# Fitting a minibinder to a loop-rich site on a glyoxalase-superfamily protein

How do you grip a surface where acidic loops lie beside aromatic rings and prolines? Charged groups are comfortable in water and need partners if they are buried, while nonpolar patches call for a close fit in shape. Our target, a glyoxalase/bleomycin resistance protein/dioxygenase superfamily protein, poses both problems to a 63-residue minibinder. Every structure and every effect on binding here is computed, not measured.

Target: MTPAWLLFDLMGAPDLIAIDHDTYHAEHVGRTADGRQFFLTTPFEPAAKGPGNEFVALFLFDQSGRLLEAKIDEFGPRAQMDRDHRQSRYEARLRELGQVTFTRIEVAPFAVERFGTTFGLIPRPGDEEDDPWWVELRPGNYMAFTEPWDSGRYDT

Starting binder: SEPMDFYALRQRFKRIDGIIYRIVNMLVEVGDRRYEVEVTLPLEEANEPALNAAARREVEKLQ

This is the structural model for those sequences.
């Protein structure tokens, strides 16, 4: 498997991004009993130009923060989504991890293609030389990261 | 005031005179209506409540 850092060989892109555990978009980040890191989240395509699409995504990383696996479930547009089914799938993804500790993770940027959609923590260069780099969680753009990359904080 | 739902669609960051600004295109839903507005705040102040409040003000100008 090609390491994710080879895919983001750009000046200014971070090697690792810290995400602190909290009670909002980083509620389910942490470590599994066997030393992997995980991030369970609900990405979405907004219903802006099309009908939208809702997901549940479980990202698994090795101890060094490199992506190992992405397990993604698709639920269709929010307006017609079976909310109980999505919640059931979310809980199932959490349970399949076994015993976990909810805690800060440190992970590399990554991108995976599923359902015609790019998922991941994707670095973006500034528009101009003086503009800062950032990393966005796609799809949905509900978490954005800037320097310092090890702060553990994100903007919504 | 009317209930509104807010979503950050995209963002970019600009440095102007040493200050970093967060510029966000927000989708705002009001009943069956949808608005896309652009809001700009200094990064230190660009938390979700402040962005939503700025987006509300922009939408209210359009109503």
């Amino acid at each position: 498997m090609t390491p994710a850092w080879l895919l983001f060989d750009l000046m200014g892109a971070p090697d690792l991004i810290a995400i602190d555990h909290d009670t909002y978009h980083a509620e389910h980040v942490g470590r599994t009993a066997d030393g992997r890191q995980f991030f369970l989240t609900t990405p979405f395509e907004p219903a802006a130009k099309g009908p939208g699409n809702e997901f549940v995504a479980l990202f698994l990383f090795d101890q060094s923060g490199r992506l190992l696996e992405a397990k993604i479930d698709e639920f269709g547009p929010r307006a017609q989504m079976d909310r109980d089914h999505r919640q059931s799938r979310y809980e199932a993804r959490l349970r399949e991890l076994g015993q976990v500790t909810f805690t800060r993770i440190e992970v590399a940027p990554f991108a995976v293609e599923r359902f015609g959609t790019t998922f991941g923590l994707i670095p973006r260069p500034g528009d101009e030389e003086d503009d800062p780099w950032w990393v966005e969680l796609r799809p949905g753009n509900y978490m954005a990261f800037t320097e310092p990359w090890d702060s553990g904080r994100y903007d919504t | 005031s009317e209930p509104m739902d807010f979503y950050a669609l995209r963002q970019r960051f600009k440095r102007i005179d040493g200050i970093i600004y967060r510029i966000v295109n927000m989708l705002v839903e009001v009943g069956d209506r949808r608005y896309e507005v652009e809001v700009t705040l200094p990064l230190e102040e660009a938390n979700e409540p402040a962005l939503n409040a700025a987006a509300r003000r922009e939408v209210e100008k359009l109503q």

The binder's first strand supplies much of the starting interface, with further contacts from its second and third strands and its helix. Each mutant is compared with the working design, the best sequence so far, which at first is the starting binder.

## 1. R22K + L43T

With R22K + L43T, predicted binding is weakened relative to the working design. The binder's Arg22, on strand 2, lies against target Asp155 and hydrogen-bonds to the backbone of Thr156, while its loop residue Leu43 grazes target Thr146 and Asp155. Lysine may lack arginine's reach, but the mutant has no reliable placement, and neither mutation is tested alone.

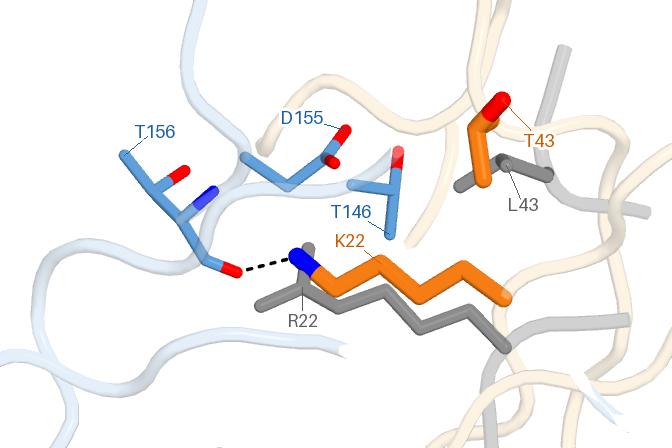
R22K + L43T beside target Thr146, Asp155 and Thr156, with old side chains in gray, new ones in orange and target residues in blue. The close-ups each come from a single predicted structure, whose polar contacts are dashed; the description keeps to bonds found in a majority of the models.

## 2. E48M

Set against the working design, E48M is predicted to be the inferior binder. Glu48, in the binder's helix, hydrogen-bonds to target Tyr24. Methionine is a poor hydrogen-bond partner, which may be why no dependable binding mode emerges.

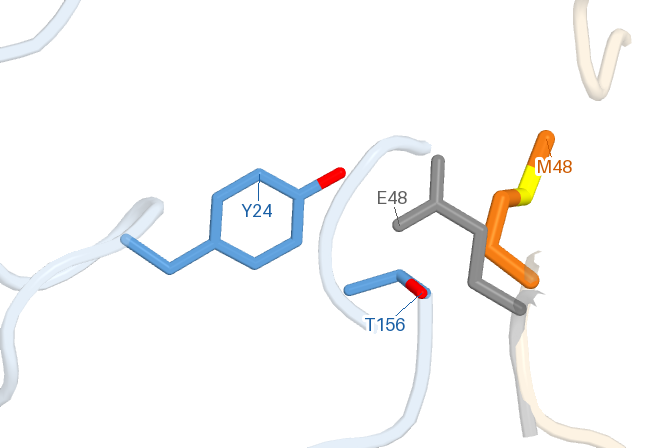
E48M near target Tyr24 and Thr156.

## 3. F13L + E48Y

Carrying F13L + E48Y, the binder forms a weaker predicted interaction than the working design. Its Phe13, on strand 1, nestles against target Pro132, Trp134 and Thr146. The mutant gives up both that ring and the carboxylate facing target Tyr24. Either loss could explain its uncertain position on the target.

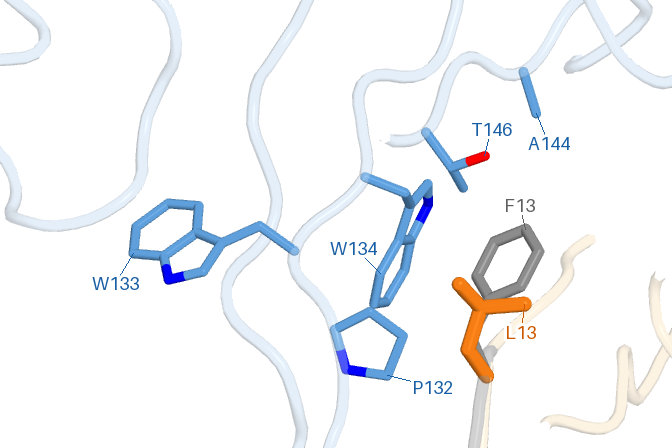
F13L, overlaid on the working design's pose, among target Pro132, Trp134 and Thr146.

## 4. I20E + L43P

For I20E + L43P, the prediction is reduced binding. The binder's Ile20, on strand 2, covers target Pro132. Glutamate brings a charge to that nonpolar contact, and proline restricts the backbone of the binder's loop. Both are plausible costs, though the modelled complex is too uncertain to tell.

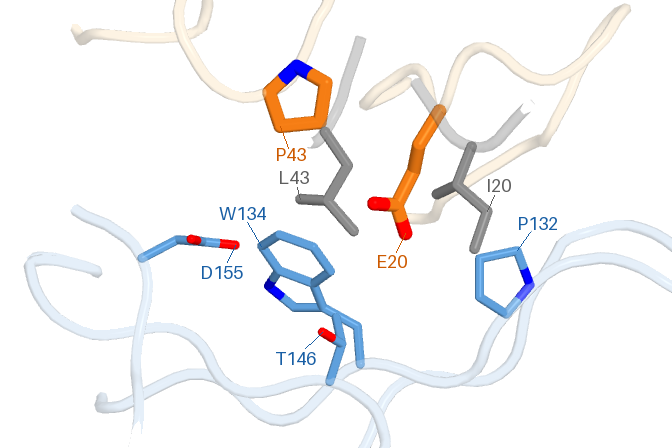
I20E + L43P near target Pro132, Trp134, Thr146 and Asp155.

## 5. Y7D + Q11Y

Compared with the working design, Y7D + Q11Y falls short in computed binding. On the binder's first strand, Tyr7 brushes target Arg78 and Gln11 hydrogen-bonds to target Asn141. Aspartate could in principle pair with that arginine, but no trustworthy arrangement appears, and the two mutations' effects cannot be separated.

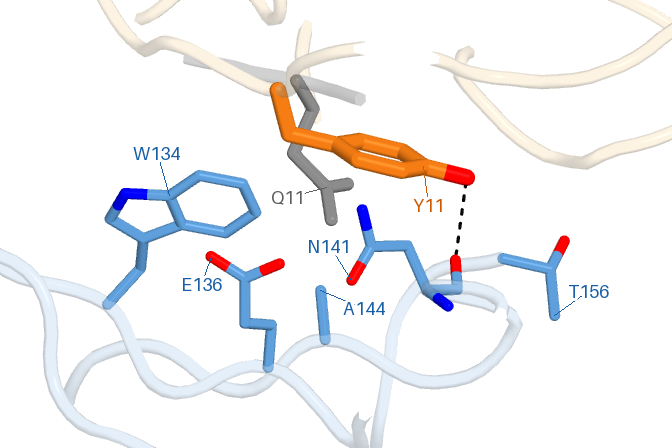
Q11Y with target Trp134, Glu136 and Asn141.

## 6. F13H

With F13H, the binder is expected to hold the target less tightly than the working design does. Histidine keeps a flat ring but is smaller and more polar, and the mutant cannot be placed with confidence. This single mutation suggests that the target's Pro132, Trp134 and Thr146 patch needs more than aromaticity.

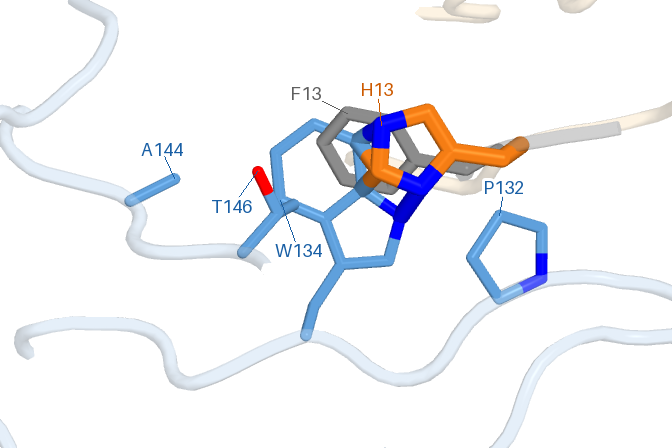
F13H facing target Pro132, Trp134, Ala144 and Thr146.

## 7. F13V + A46S

F13V + A46S lowers predicted binding. Valine is probably too short to span the patch that the binder's Phe13 covers, and no clear pose results. The binder's loop residue Ala46 has no lasting target contact, making F13V the likelier cause, though this pair does not prove it.

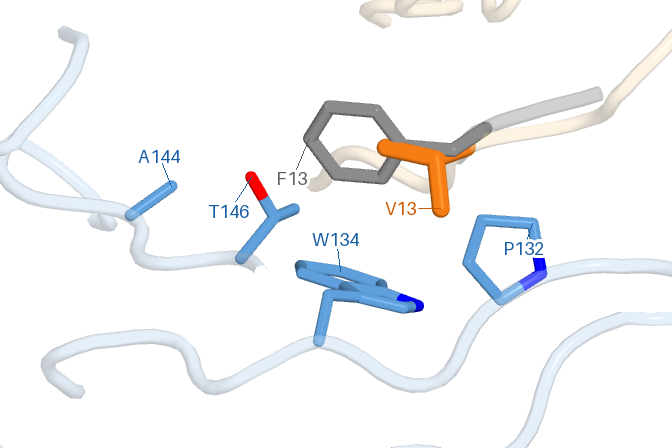
F13V beside target Pro132, Trp134, Ala144 and Thr146.

## 8. L9N

Next to the working design, L9N shows inferior modelled binding. Leu9, on the binder's first strand, rests on target Pro46. Asparagine is similar in size but polar, so losing a hydrophobic contact may be what leaves the complex ill-defined. The starting binder remains the working design.

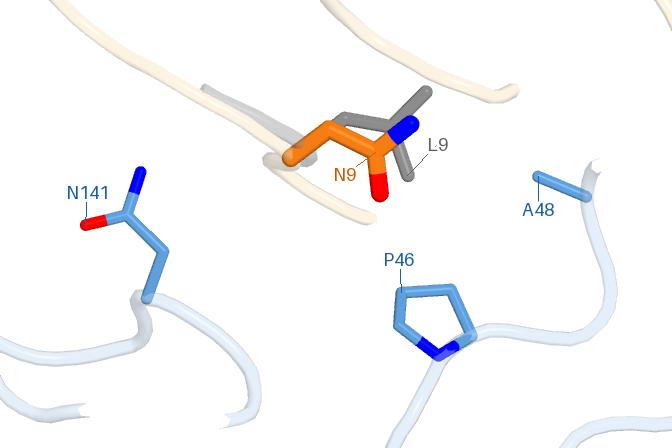
L9N, overlaid on the working design's pose, near target Pro46, Ala48 and Asn141.

## 9. R12K

Carrying R12K, the binder forms a stronger predicted interaction than the working design. Its Arg12, on strand 1, only skims target Asp127 and Trp134, whereas Lys12 makes a salt bridge with the aspartate and lies against the tryptophan. Binder Lys14 also gains a salt bridge to target Asp127, and the backbone of binder Leu9 hydrogen-bonds to target Arg138.

The charge is unchanged, so the benefit may come from how the whole strand settles rather than from any one contact. R12K is carried forward.

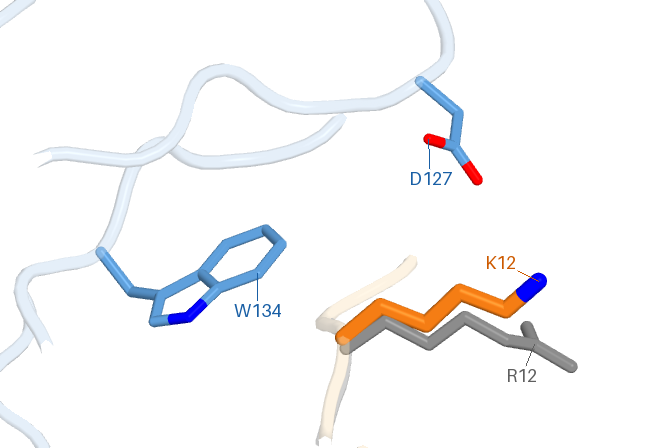
R12K beside target Asp127 and Trp134.

## 10. F13D + R15N

With F13D + R15N, predicted binding is greatly weakened. The binder's Arg15 forms a salt bridge with target Asp130 and hydrogen-bonds to its backbone, while its own backbone bonds to target Asp131. Asparagine cannot keep the salt bridge, and aspartate replaces the binder's Phe13 ring with a negative charge near an acidic loop. Both look unfavorable, but there is no credible pose to inspect.

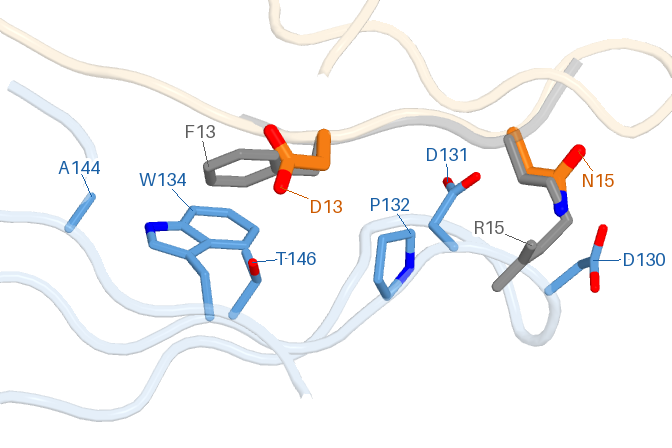
F13D + R15N, overlaid on the working design's pose, near target Asp130, Asp131, Pro132 and Trp134.

## 11. R10E + E36Q

Set against the working design, R10E + E36Q is predicted to be the superior binder. On binder strand 1, Arg10 hardly reaches target Asn141, while Glu10 forms a salt bridge with target Arg138, despite the like charge of nearby Glu136. On binder strand 3, Gln36 makes a glancing contact with target Ala48 where Glu36 has no steady one. Binder Glu48 also gains a hydrogen bond to target Thr156.

The new charge pair is a plausible explanation, though it is not tested alone. Both mutations join the working design.

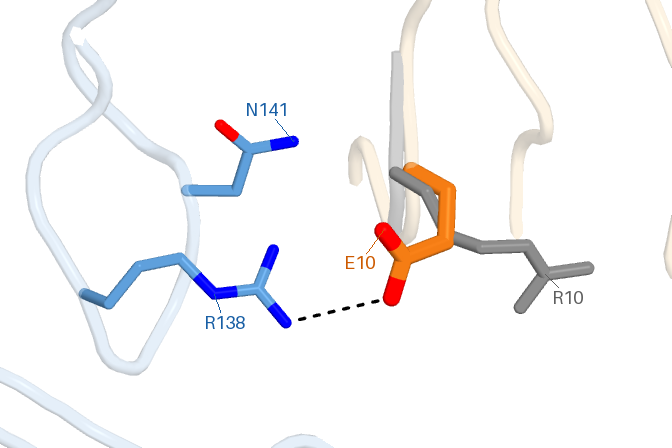
R10E near target Arg138 and Asn141.

## 12. K12W + K14R

With K12W + K14R, the binder's modelled grip is weaker than the working design's. Its Trp12 only grazes target Asp127 and Trp134, giving up lysine's salt bridge, while its Arg14 keeps the bridges to target Asp127 and Asp131. Binder Leu9 gains a backbone hydrogen bond to target Asn141, but Leu27 loses its packing against target Ala48 and Glu48 its bond to target Thr156. The cost may therefore be spread across the interface.

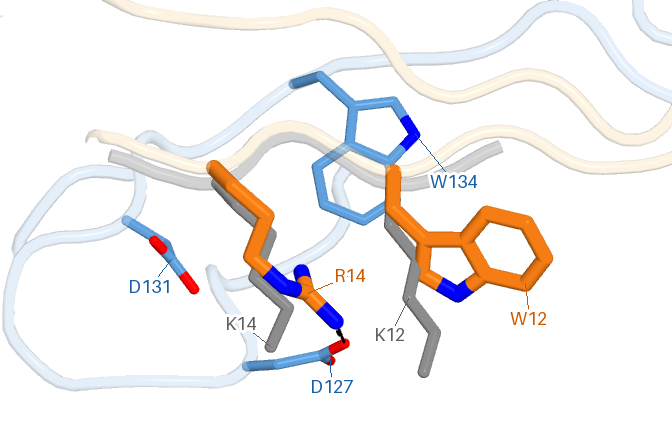
K12W + K14R with target Asp127, Asp131 and Trp134.

## 13. A8I + E44A

For A8I + E44A, the prediction is improved binding. Ala8, on binder strand 1, scarcely meets the target, whereas the larger Ile8 presses against target Asn141. The backbone hydrogen bond of binder Leu9 moves from target Arg138 to Asn141, and binder Lys14 loses its bridge to target Asp127.

Isoleucine suits strands and may fill the space better. Neither Glu44 nor Ala44 in the binder's loop makes steady contact, but removing a negative charge could also help against an acidic target. Both mutations are kept.

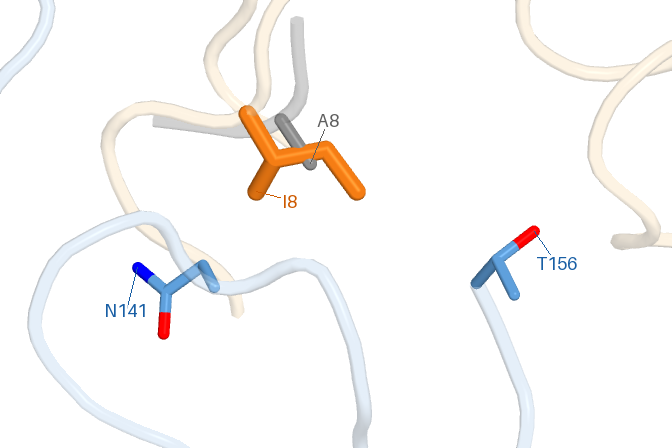
A8I beside target Asn141 and Thr156.

## 14. R34T + E48Y

Compared with the working design, R34T + E48Y is far inferior in computed binding. The binder's Arg34, on strand 3, leans on target Ala47 and hydrogen-bonds to its backbone, while the shorter Thr34 has no lasting contact. The binder's Tyr48 only brushes target Tyr24 and Thr156, both hydrogen-bond partners of Glu48. Losing these separate anchors probably outweighs new packing between binder Arg22 and target Asp155.

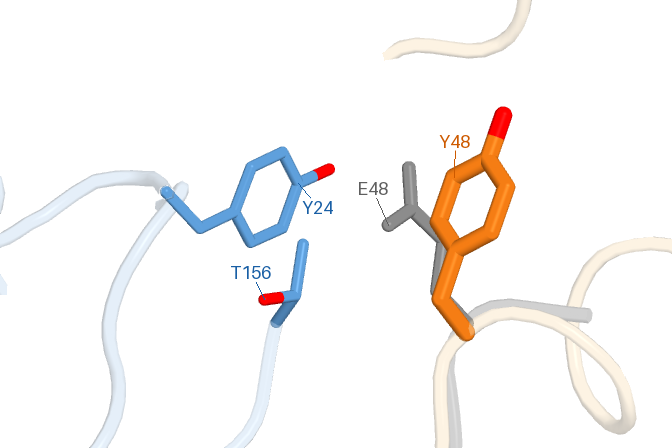
E48Y beside target Tyr24 and Thr156.

## 15. I20L + L43A

Carrying I20L + L43A, the binder forms a weaker predicted interaction than the working design. Its Leu20 still covers target Pro132, but its Ala43 loses leucine's light contact with target Thr146 and Asp155.

Other binder residues shift too: Phe13 trades target Pro132 for Ala144, Lys12 leaves target Trp134, and Arg22 loses its bond to target Thr156, although Gln11 gains one to the backbone of target Asn141. Even modest changes in shape seem able to unsettle neighboring contacts.

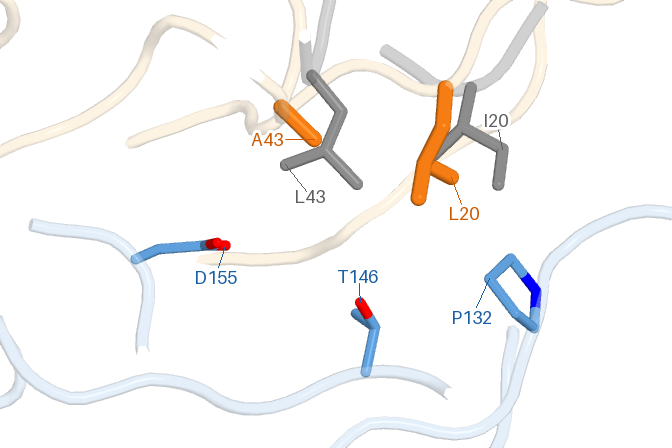
I20L + L43A near target Pro132, Thr146 and Asp155.

## 16. I8Y + E48M

I8Y + E48M sharply reduces predicted binding. Both new side chains rest against target Thr156, but the binder loses Ile8's packing on target Asn141 and Glu48's hydrogen bonds. The backbone bond of binder Leu9 returns to target Arg138, and binder Arg34 gains contacts with target Ala48. Since E48M alone is also unfavorable, it probably accounts for part of the drop.

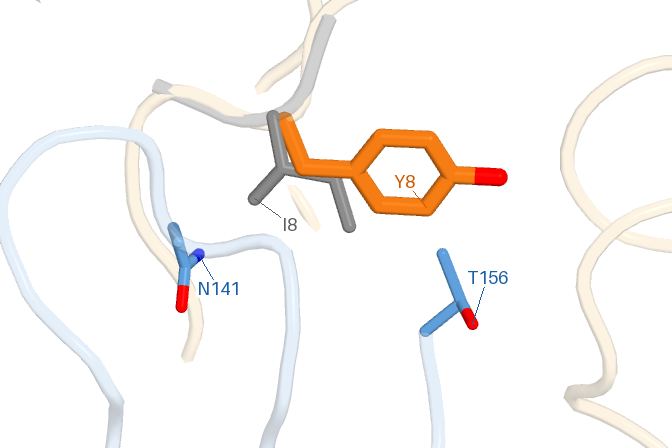
I8Y near target Asn141 and Thr156.

## 17. K12Y

Set against the working design, K12Y is about indistinguishable in predicted binding. The binder's Tyr12 only skims target Asp127 and Trp134, without lysine's salt bridge or close packing. The contacts do not explain why this costs so little, but the salt bridge appears dispensable here. The working design keeps Lys12.

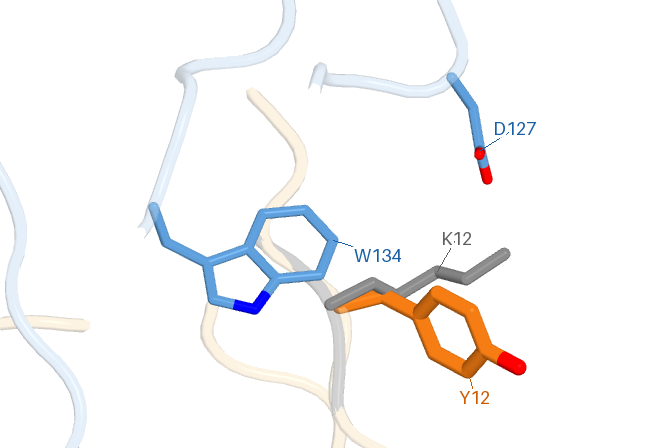
K12Y beside target Asp127 and Trp134.

## 18. L43A + E48Y

With L43A + E48Y, the binder is expected to bind more weakly than the working design. Its Ala43 stays at the fringe, while its Tyr48 trades glutamate's hydrogen bonds for packing against target His25 and Tyr142. Binder Phe6 and Ile8 also meet target Tyr142, but binder Leu9 loses target Pro46, Ala48 and Asn141. This suggests a shifted binder whose new contacts do not repay the old ones.

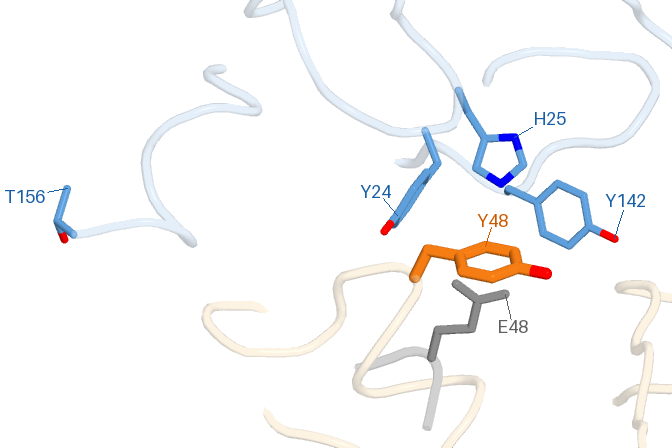
E48Y among target Tyr24, His25, Tyr142 and Thr156.

## What this target wants from a binder

The best design in the series carries A8I + R10E + R12K + E36Q + E44A. Its predicted binding is far better than the starting binder's, and its interface is modelled with confidence.

Final binder: SEPMDFYILEQKFKRIDGIIYRIVNMLVEVGDRRYQVEVTLPLAEANEPALNAAARREVEKLQ

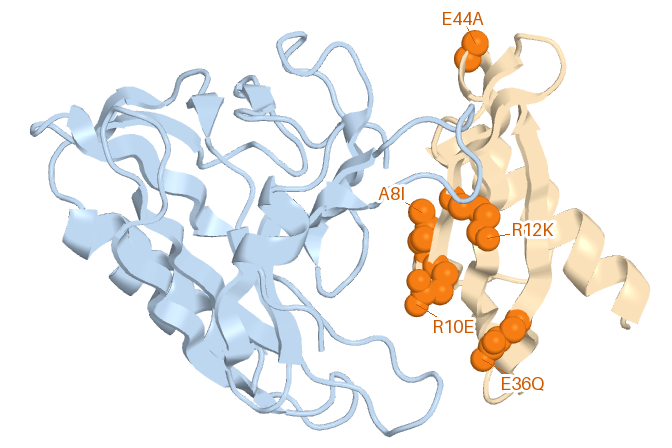
The final complex, with the target in pale blue, the binder in pale orange and side chains that differ from the start as orange spheres.

The predictions favor a first strand that matches the target's chemistry patch by patch. For nonpolar packing, that means binder Phe13 against target Pro132, Trp134 and Thr146, supported by binder Ile20, and binder Leu9 against target Pro46 and Ala48. Binder Ile8 adds packing on target Asn141, though its benefit is seen only alongside E44A.

For charge, they favor basic residues along the acidic loop, with binder Lys14 at target Asp131 and binder Arg15 at target Asp130, while binder Glu10 faces target Arg138. The evidence for these comes from paired mutations. Binder position 12 is more permissive: lysine outranks arginine, yet tyrosine does about as well as lysine.

Beyond that strand, the favored anchors are polar. Binder Glu48 hydrogen-bonds to target Tyr24 and Thr156, and binder Arg22 and Arg34 reach the target backbone at Thr156 and Ala47, respectively.

The predictions argue against smaller or more polar replacements for the binder's Phe13, asparagine in place of its Leu9, and methionine or tyrosine in place of its Glu48. Every mutant carrying one of these ranks lower, even where it gains contacts elsewhere.